Minibinder substitutions against a Bacteroidota thioredoxin domain-containing protein

The target was a thioredoxin domain-containing protein from Bacteroidota, possibly a single domain of it.

Target sequence: MLPWERRLVINWKPIKATAIGAMAPEFTQPDVNGKPVSLKDFRGKYVLVDFWASWCGPCRAENPNVVKSYLAYKDKNFTVLGVSLDQPSGKNAWLKAIEKDGLTWTQVSDLTGWKNTAAQAYAVRAIPQNFLLDPQGKIIAKNIRGEELSKKLAELIK

Starting binder sequence: QIYEPIKEIMKLLGLDPDNLIPNGRIQALHYIKKYKGDKDKAAKAIVKSLKGMAGYNDDEEDEKLLKAARRVYRLANQ

The predicted pose of the binder on its target:
């Protein structure tokens, strides 16, 4: 038996595009009116990038908490950018969910479901999922919900 | 245990079960908890959610889908 056939396990961890401290992957997707919106348009603000869909029960259950944080901090250098994994046939369901849940922040989707290019760039394989960005676009937290989101914003934003 | 009937629902809907069973499980368990004690309401909600995931946004009820969703409910409560 040759020793070289038993490779040493080298823990190559490629730098994940979404690691804490990494610059968040850029994307541009249409808003609810078809206007292109780019992630870089939000430089200068803390941004919660929120991956969800109208069919996602746990996403819908969390939306009231996100609304609470948004209303508390929207005038304090914070916003939310919603990215929906709804399919083309789900455009009306998407729009109705925005209205029903009070999601008054910027909402985008390319309406391609799991082929959503932002979801792929962020390696989103399950929803809900979110990423908190600082004003420079760096990822500083992931998957923060409920009171955890409010506490983090209170620490970061005077 | 609940993966087999979730897998059945996903195959019936044309979803790739190998990549999407965790999402199907997440949706199913949410509605089982939300509608605890009401298997038929939970099953209808599970089917509606997974149909939305697959891009079907109609109100048509499919008894094969509902039967599998009731089985998810029963197995989750064992």
């Amino acid at each position: 038996m040759l020793p070289w056939e038993r490779r040493l396990v080298i823990n190559w961890k490629p730098i994940k595009a979404t690691a804490i401290g990494a610059m968040a992957p850029e994307f541009t997707q249409p808003d609810v009116n078809g206007k292109p919106v780019s992630l870089k348009d939000f430089r200068g603000k803390y941004v919660l990038v929120d991956f969800w869909a109208s069919w996602c029960g746990p996403c819908r259950a969390e939306n009231p908490n996100v609304v609470k944080s948004y209303l508390a901090y929207k005038d304090k250098n914070f916003t939310v950018l919603g990215v929906s994994l709804d399919q083309p046939s789900g455009k009306n369901a998407w729009l109705k969910a925005i209205e029903k849940d009070g999601l008054t922040w910027t909402q985008v989707s390319d309406l391609t479901g799991w082929k959503n290019t932002a979801a792929q760039a962020y390696a989103v394989r399950a929803i809900p999922q979110n990423f908190l960005l600082d004003p420079q676009g760096k990822i500083i937290a992931k998957n923060i919900r409920g009171e955890e989101l409010s506490k983090k914003l209170a620490e970061l934003i005077k | 245990q609940i993966y087999e009937p979730i897998k059945e629902i996903m195959k019936l809907l044309g979803l790739d079960p190998d990549n999407l069973i965790p999402n199907g499980r997440i949706q199913a368990l949410h509605y089982i908890k939300k509608y605890k004690g009401d298997k038929d309401k939970a099953a209808k909600a599970i089917v509606k959610s997974l149909k939305g995931m697959a891009g079907y946004n109609d109100d048509e009820e499919d008894e094969k889908l509902l039967k599998a969703a009731r089985r998810v409910y029963r197995l989750a409560n064992q």

All structures and outcomes described here were computed, with each design judged at its predicted interface, and none was measured.

The first mutant changed P to E at position 22, in the binder's second helix, where proline had no lasting target contact. It scored above the starting design and became the reference, the best design so far and the basis for further substitutions. E22 made no lasting contact either, so the benefit may have come from replacing proline with a residue better suited to a helix.

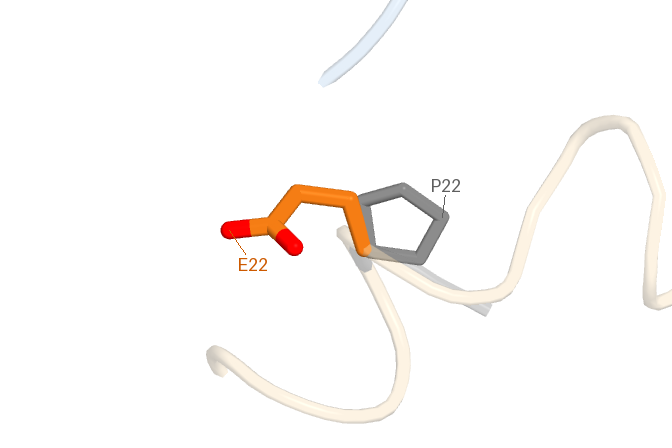
P to E at position 22, with no target residue near enough to draw; close-ups show old side chains in gray, new ones in orange and target residues in blue. The close-ups each come from a single predicted structure, whose polar contacts are dashed; only those that persist from model to model count as bonds in the text.

N to I at position 23 replaced a second-helix residue that lay against target W114 and A126. Predicted binding was reduced, and the substitution was dropped. I23 touched target W55 and W114 but no longer A126. A branched, nonpolar side chain probably suited this spot beside the target's loop backbone less well than a small amide.

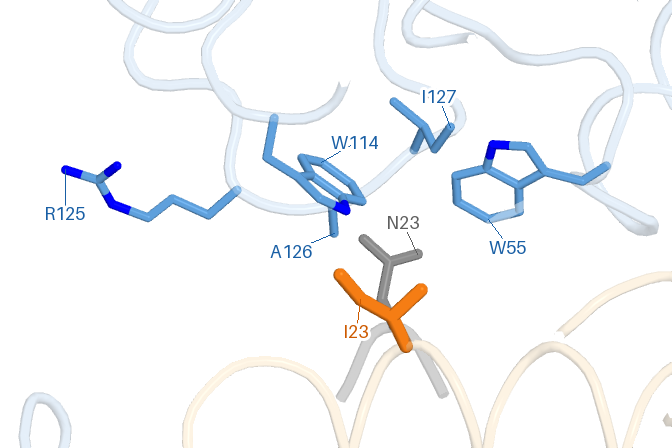
N to I at position 23, with target W55, W114, R125, A126 and I127.

Q to F at position 27, also in the second helix, removed a glutamine that packed against target W55 and C56 and hydrogen-bonded to the backbone of G57. The change was computed to be unfavorable and was not kept. F27 retained the packing and reached target P58, while binder N23 and G52 gained hydrogen bonds. These gains apparently did not make up for the bond to G57, which a phenyl ring cannot form.

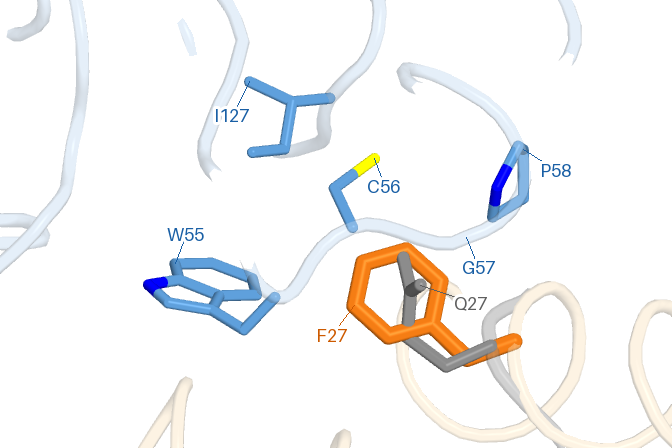
Q to F at position 27, with target W55, C56, G57, P58 and I127.

The next mutant combined S to P at position 49 with A to V at position 54, both in the third helix. S49 had hydrogen-bonded to the backbone of target W55, and A54 had grazed target Q87. It scored far below the reference. P49 only packed against W55, V54 brushed target L8 and Q87, and second-helix contacts rearranged. Proline cannot donate a hydrogen bond and tends to distort helices, making it a plausible cause, although it was not tested alone.

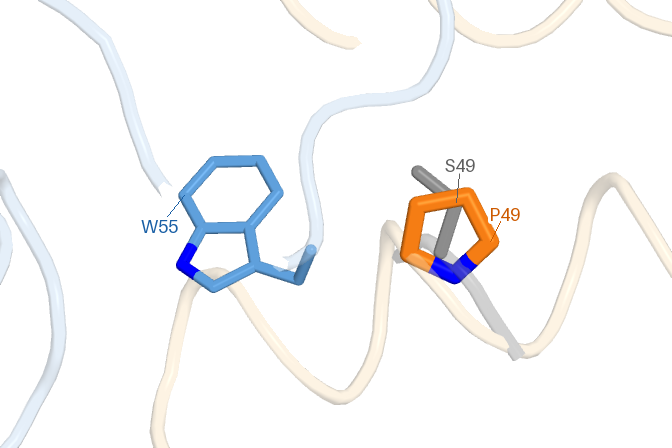
S to P at position 49, with target W55 and the old binder overlaid on the new pose.

N to Y at position 23 again replaced the asparagine beside target W114 and A126. This was predicted to destabilize the complex severely, and the reference stood. The binder could not be placed reliably, so its contacts were unknown. The ring may have been too large for the site.

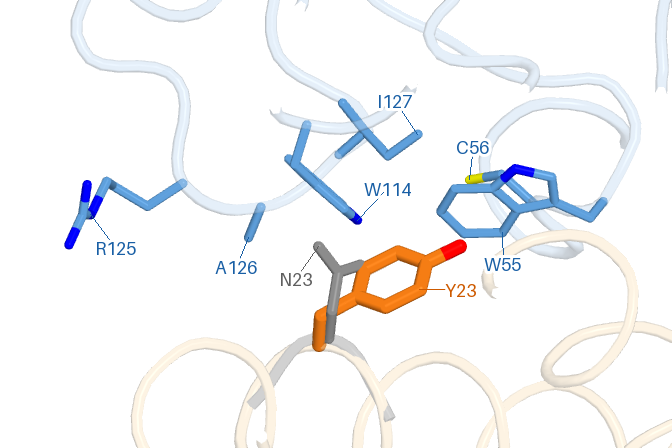
N to Y at position 23, overlaid on the earlier pose, with target W55, C56, W114, R125, A126 and I127.

Another mutant carried N to R at position 23, Y to I at position 31 and G to P at position 55. N23 had touched target W114 and A126, Y31 had rested on target G57, and the backbone of the binder's loop residue G55 had hydrogen-bonded to target S89. Predicted binding was greatly reduced, and the set was discarded. No dependable binding arrangement emerged. Crowding at position 23 or a stiffened loop could have been responsible, but the effects could not be separated.

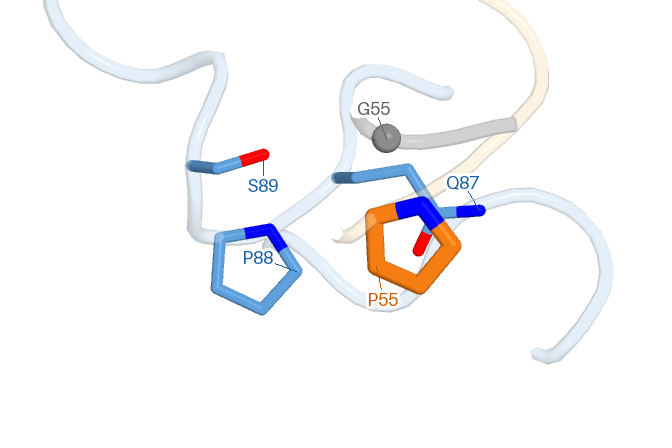
G to P at position 55, overlaid on the earlier pose, with target Q87, P88 and S89.

K to E at position 7 reversed a charge in the first helix, at a residue with no regular target contact. Predicted binding was essentially unchanged, so K7 stayed. E7 also remained clear of the target, which probably explained the indifference, although binder N19 picked up a contact with target W12.

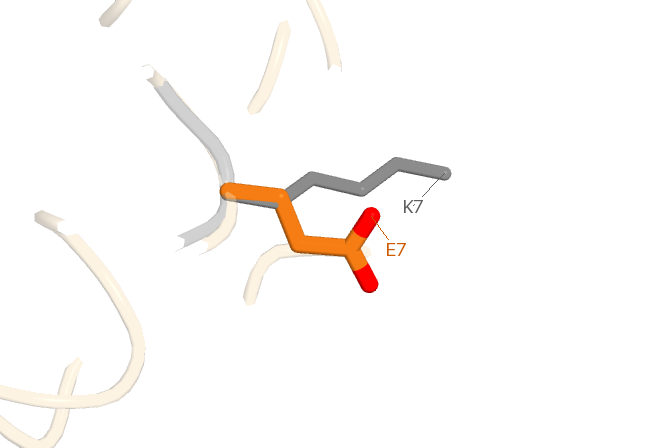
K to E at position 7, with the old binder overlaid on the new pose and no target residue near enough to draw.

I to V at position 26 was paired with H to W at position 30. Both original second-helix residues had packed against target P58, and H30 had also touched G57 and hydrogen-bonded to its backbone. The mutant was expected to be a stronger binder and became the reference. W30 lacked that bond but covered target G57, P58 and A61, while V26 only skimmed P58, A126 and I127. Binder N23 and Q27 gained hydrogen bonds to the target's I127 backbone, and Q27 reached P58. The broad indole likely suited these small target residues, and the shorter valine may have let the helix settle, though neither was introduced alone.

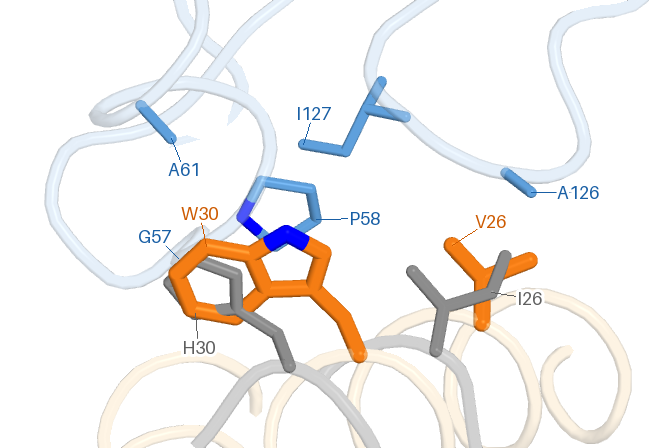
H to W at position 30 and I to V at position 26, with target G57, P58, A61, A126 and I127.

The following mutant had Y to D at position 3, in the first helix, with K to M at position 39 and L to F at position 50, in the third. None of the original residues had consistently touched the target. Predicted binding was improved, and all three substitutions entered the reference. The new residues also stayed off the target, and binder M53 lost a contact with target W114. The contacts did not explain the gain, which may have arisen within the binder's own fold.

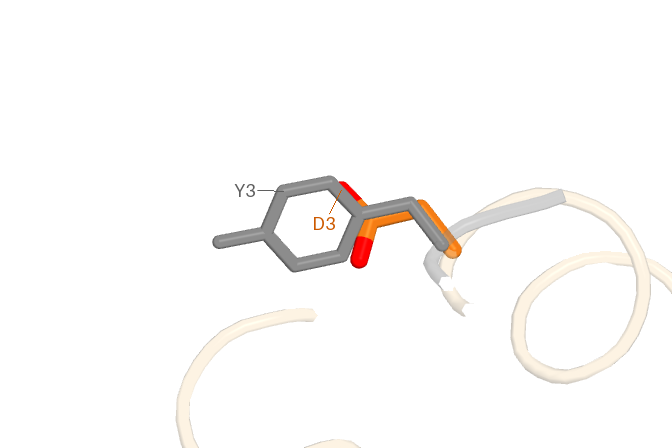
Y to D at position 3, with no target residue near enough to draw.

M to I at position 53 altered a third-helix residue that packed against target W55 and hydrogen-bonded to Q87 through its own backbone. The mutant scored about level with the reference, and methionine was retained. I53 preserved both interactions, suggesting that either hydrophobic side chain could serve.

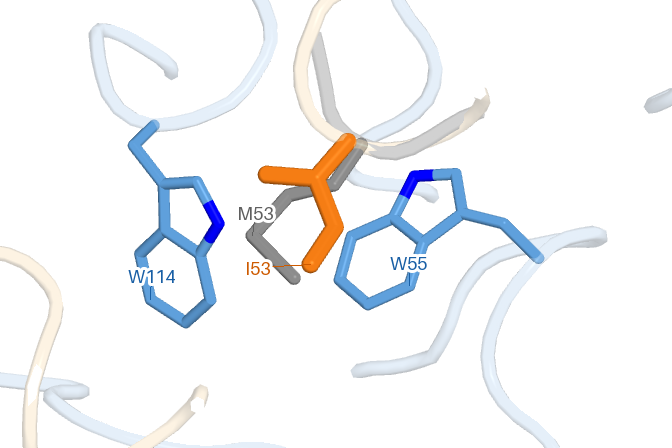
M to I at position 53, with target W55 and W114.

N to D at position 57 changed a binder loop residue that made only glancing contact with target S89. The substitution was computed to be roughly neutral and was not adopted. D57 had no persistent contact, so the original one had probably contributed little.

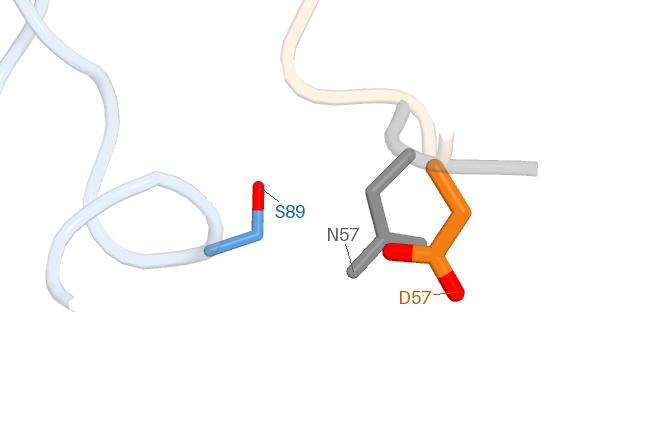
N to D at position 57, with target S89.

Y to M at position 31, S to E at position 49 and A to L at position 54 came together. Y31 had packed against target G57 and bonded to its backbone, S49 had bonded to the target's W55 backbone, and A54 had grazed Q87. The combination was predicted to destabilize the complex and was set aside. M31 scarcely reached G57, while E49 lay against target W55 and C56 and hydrogen-bonded to G57. Binder Q27 lost its hold on C56 and G57, and the backbone bond to target S89 passed from binder G55 to L54. The new contacts may simply have displaced better ones.

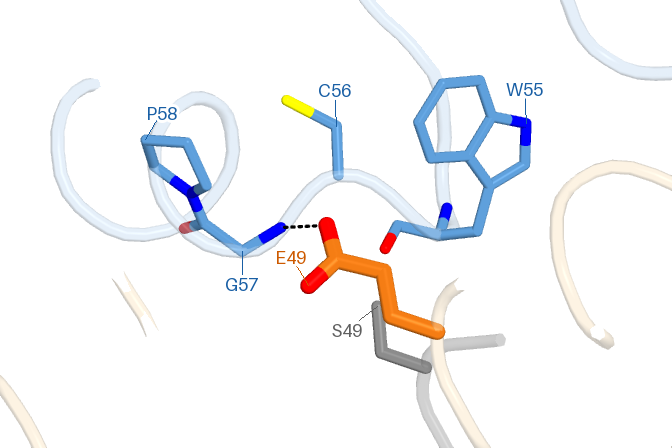
S to E at position 49, with target W55, C56, G57 and P58.

W to A at position 30 removed the ring covering target G57, P58 and A61. This mutant was expected to be a much weaker binder, so W30 remained. A30 reached only P58. As a lone substitution, it gave good evidence that broad coverage of this target helix mattered.

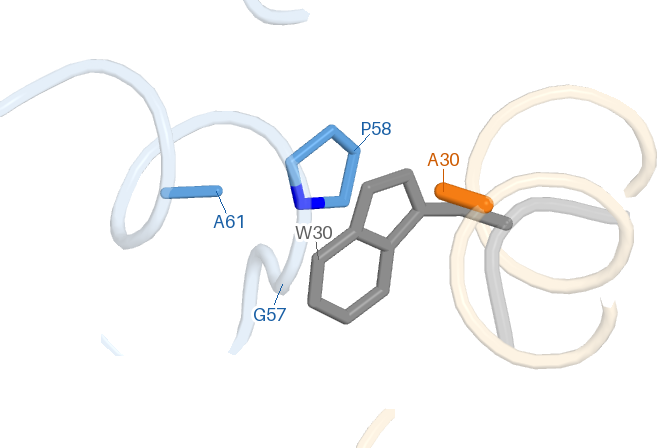
W to A at position 30, with target G57, P58 and A61.

L to W at position 20 accompanied N to F at position 23. Both original residues had leaned on target W114, and N23 had also touched A126 and bonded to the I127 backbone. The pair was computed to be highly unfavorable and was dropped. The binder's placement became uncertain. Phenylalanine may have crowded the site as tyrosine seemed to, though W20 could also have contributed.

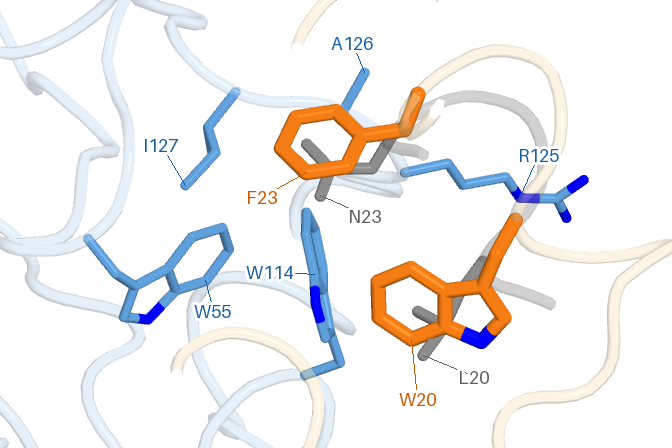
N to F at position 23 and L to W at position 20, with target W55, W114, R125, A126 and I127.

L to M at position 20 was combined with Q to Y at position 27. L20 had touched target W114, while Q27 had packed against W55, C56 and P58 and bonded to the G57 and I127 backbones. The mutant scored far below the reference, which was kept. M20 still met W114, but Y27 lost C56 and G57. Binder N23 left W114 and switched its hydrogen bond from target I127 to R125. The ring at position 27 was the likelier cause, since it appeared to disturb this polar network.

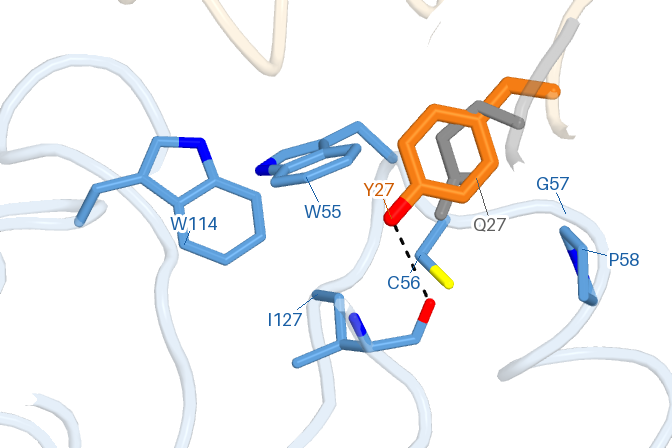
Q to Y at position 27, with target W55, C56, G57, P58, W114 and I127.

A further mutant carried E to P at position 22, V to I at position 26 and I to V at position 32. By now E22 rested on target A126, V26 skimmed P58, A126 and I127, and I32 had no regular contact. Predicted binding was reduced, and none was carried forward. P22 only brushed A126, I26 matched valine's light contacts, V32 stayed off the target, and binder Y31 stopped packing against target G57. The result agreed with the earlier preference for glutamate over proline without isolating it.

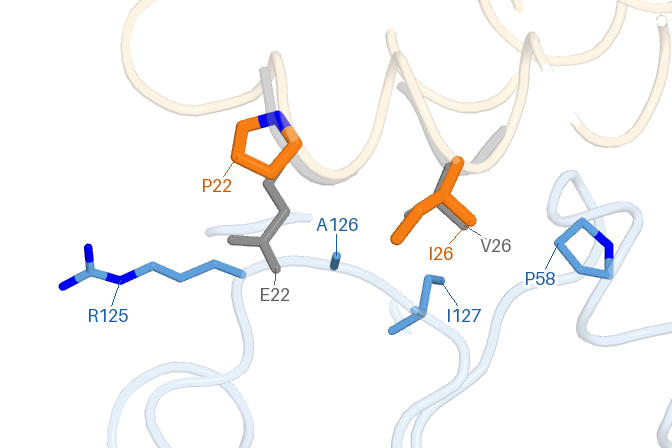
V to I at position 26 and E to P at position 22, with target P58, R125, A126 and I127.

E to W at position 22, W to Y at position 30 and A to T at position 54 were tested together. The original residues had met, respectively, target A126, the G57, P58 and A61 patch, and the edge of Q87. The set was predicted to destabilize the complex greatly and was discarded. W22 lay against target R125 instead, Y30 and T54 kept their predecessors' contacts, and binder Y31 lost its bond to target G57. These modest shifts did not readily explain so large a drop.

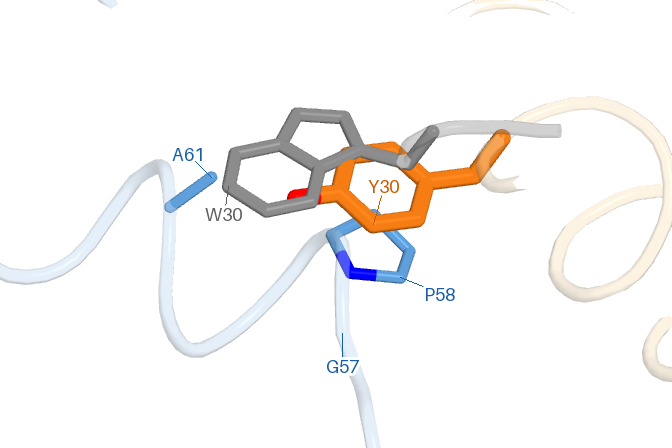
W to Y at position 30, with target G57, P58 and A61.

E to Y at position 22 was joined by Q to F at position 27 and A to Q at position 54. E22 had touched target A126, Q27 had packed against W55, C56 and P58 while bonding to G57 and I127, and A54 had grazed Q87. The mutant was expected to be a far weaker binder, and the reference stood. Y22 kept A126 and Q54 gained a backbone bond to Q87, but F27 lost glutamine's hydrogen bonds and binder Y31 no longer packed against G57. Phenylalanine, already computed to be unfavorable alone, probably explained part of the loss.

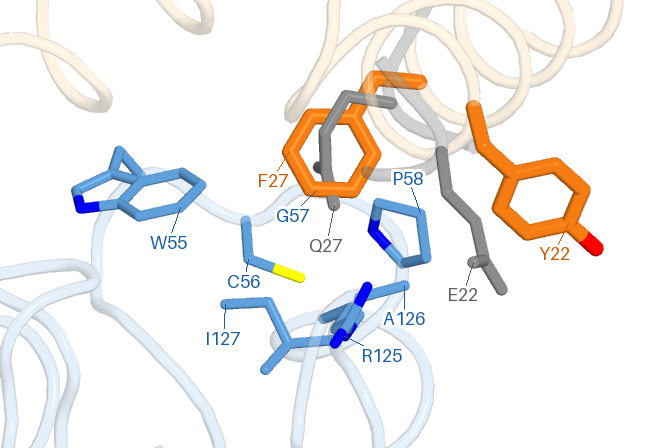
Q to F at position 27 and E to Y at position 22, with target W55, C56, G57, P58, R125, A126 and I127.

The best design overall carried D3, E22, V26, W30, M39 and F50. It scored far above the starting binder, and its interface was predicted with confidence.

Final binder sequence: QIDEPIKEIMKLLGLDPDNLIENGRVQALWYIKKYKGDMDKAAKAIVKSFKGMAGYNDDEEDEKLLKAARRVYRLANQ

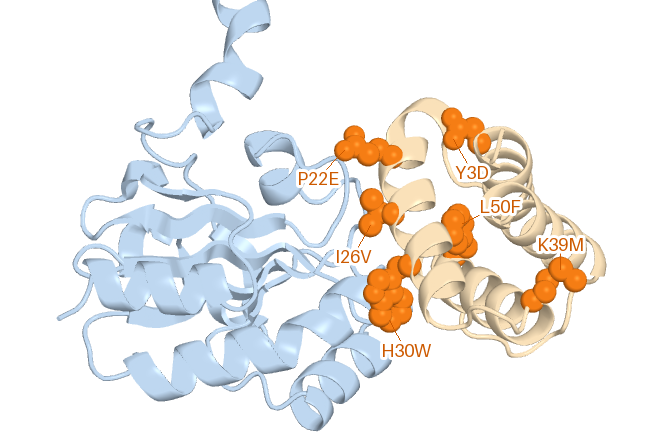
The final complex, with the target in pale blue, the binder in pale orange and side chains differing from the start as orange spheres.

The predictions favored a second helix that combined polar contacts to the target's backbone with broad packing. Binder N23 supplied a small amide beside target W114, A126 and I127, and Q27 bridged the G57 and I127 backbones while packing against W55, C56 and P58. Position 30 favored a large ring over target G57, P58 and A61, with tryptophan, alongside V26, the best option seen. Supporting contacts came from binder L20 on target W114, E22 on A126, Y31 on G57, S49 and a hydrophobic M53 or I53 on W55, and the backbone of binder G55 on S89. The predictions argued against bulky or nonpolar residues at position 23, aromatics at 27, alanine at 30 and proline at 22. Prolines at binder positions 49 and 55 also looked risky, although they appeared only alongside other substitutions.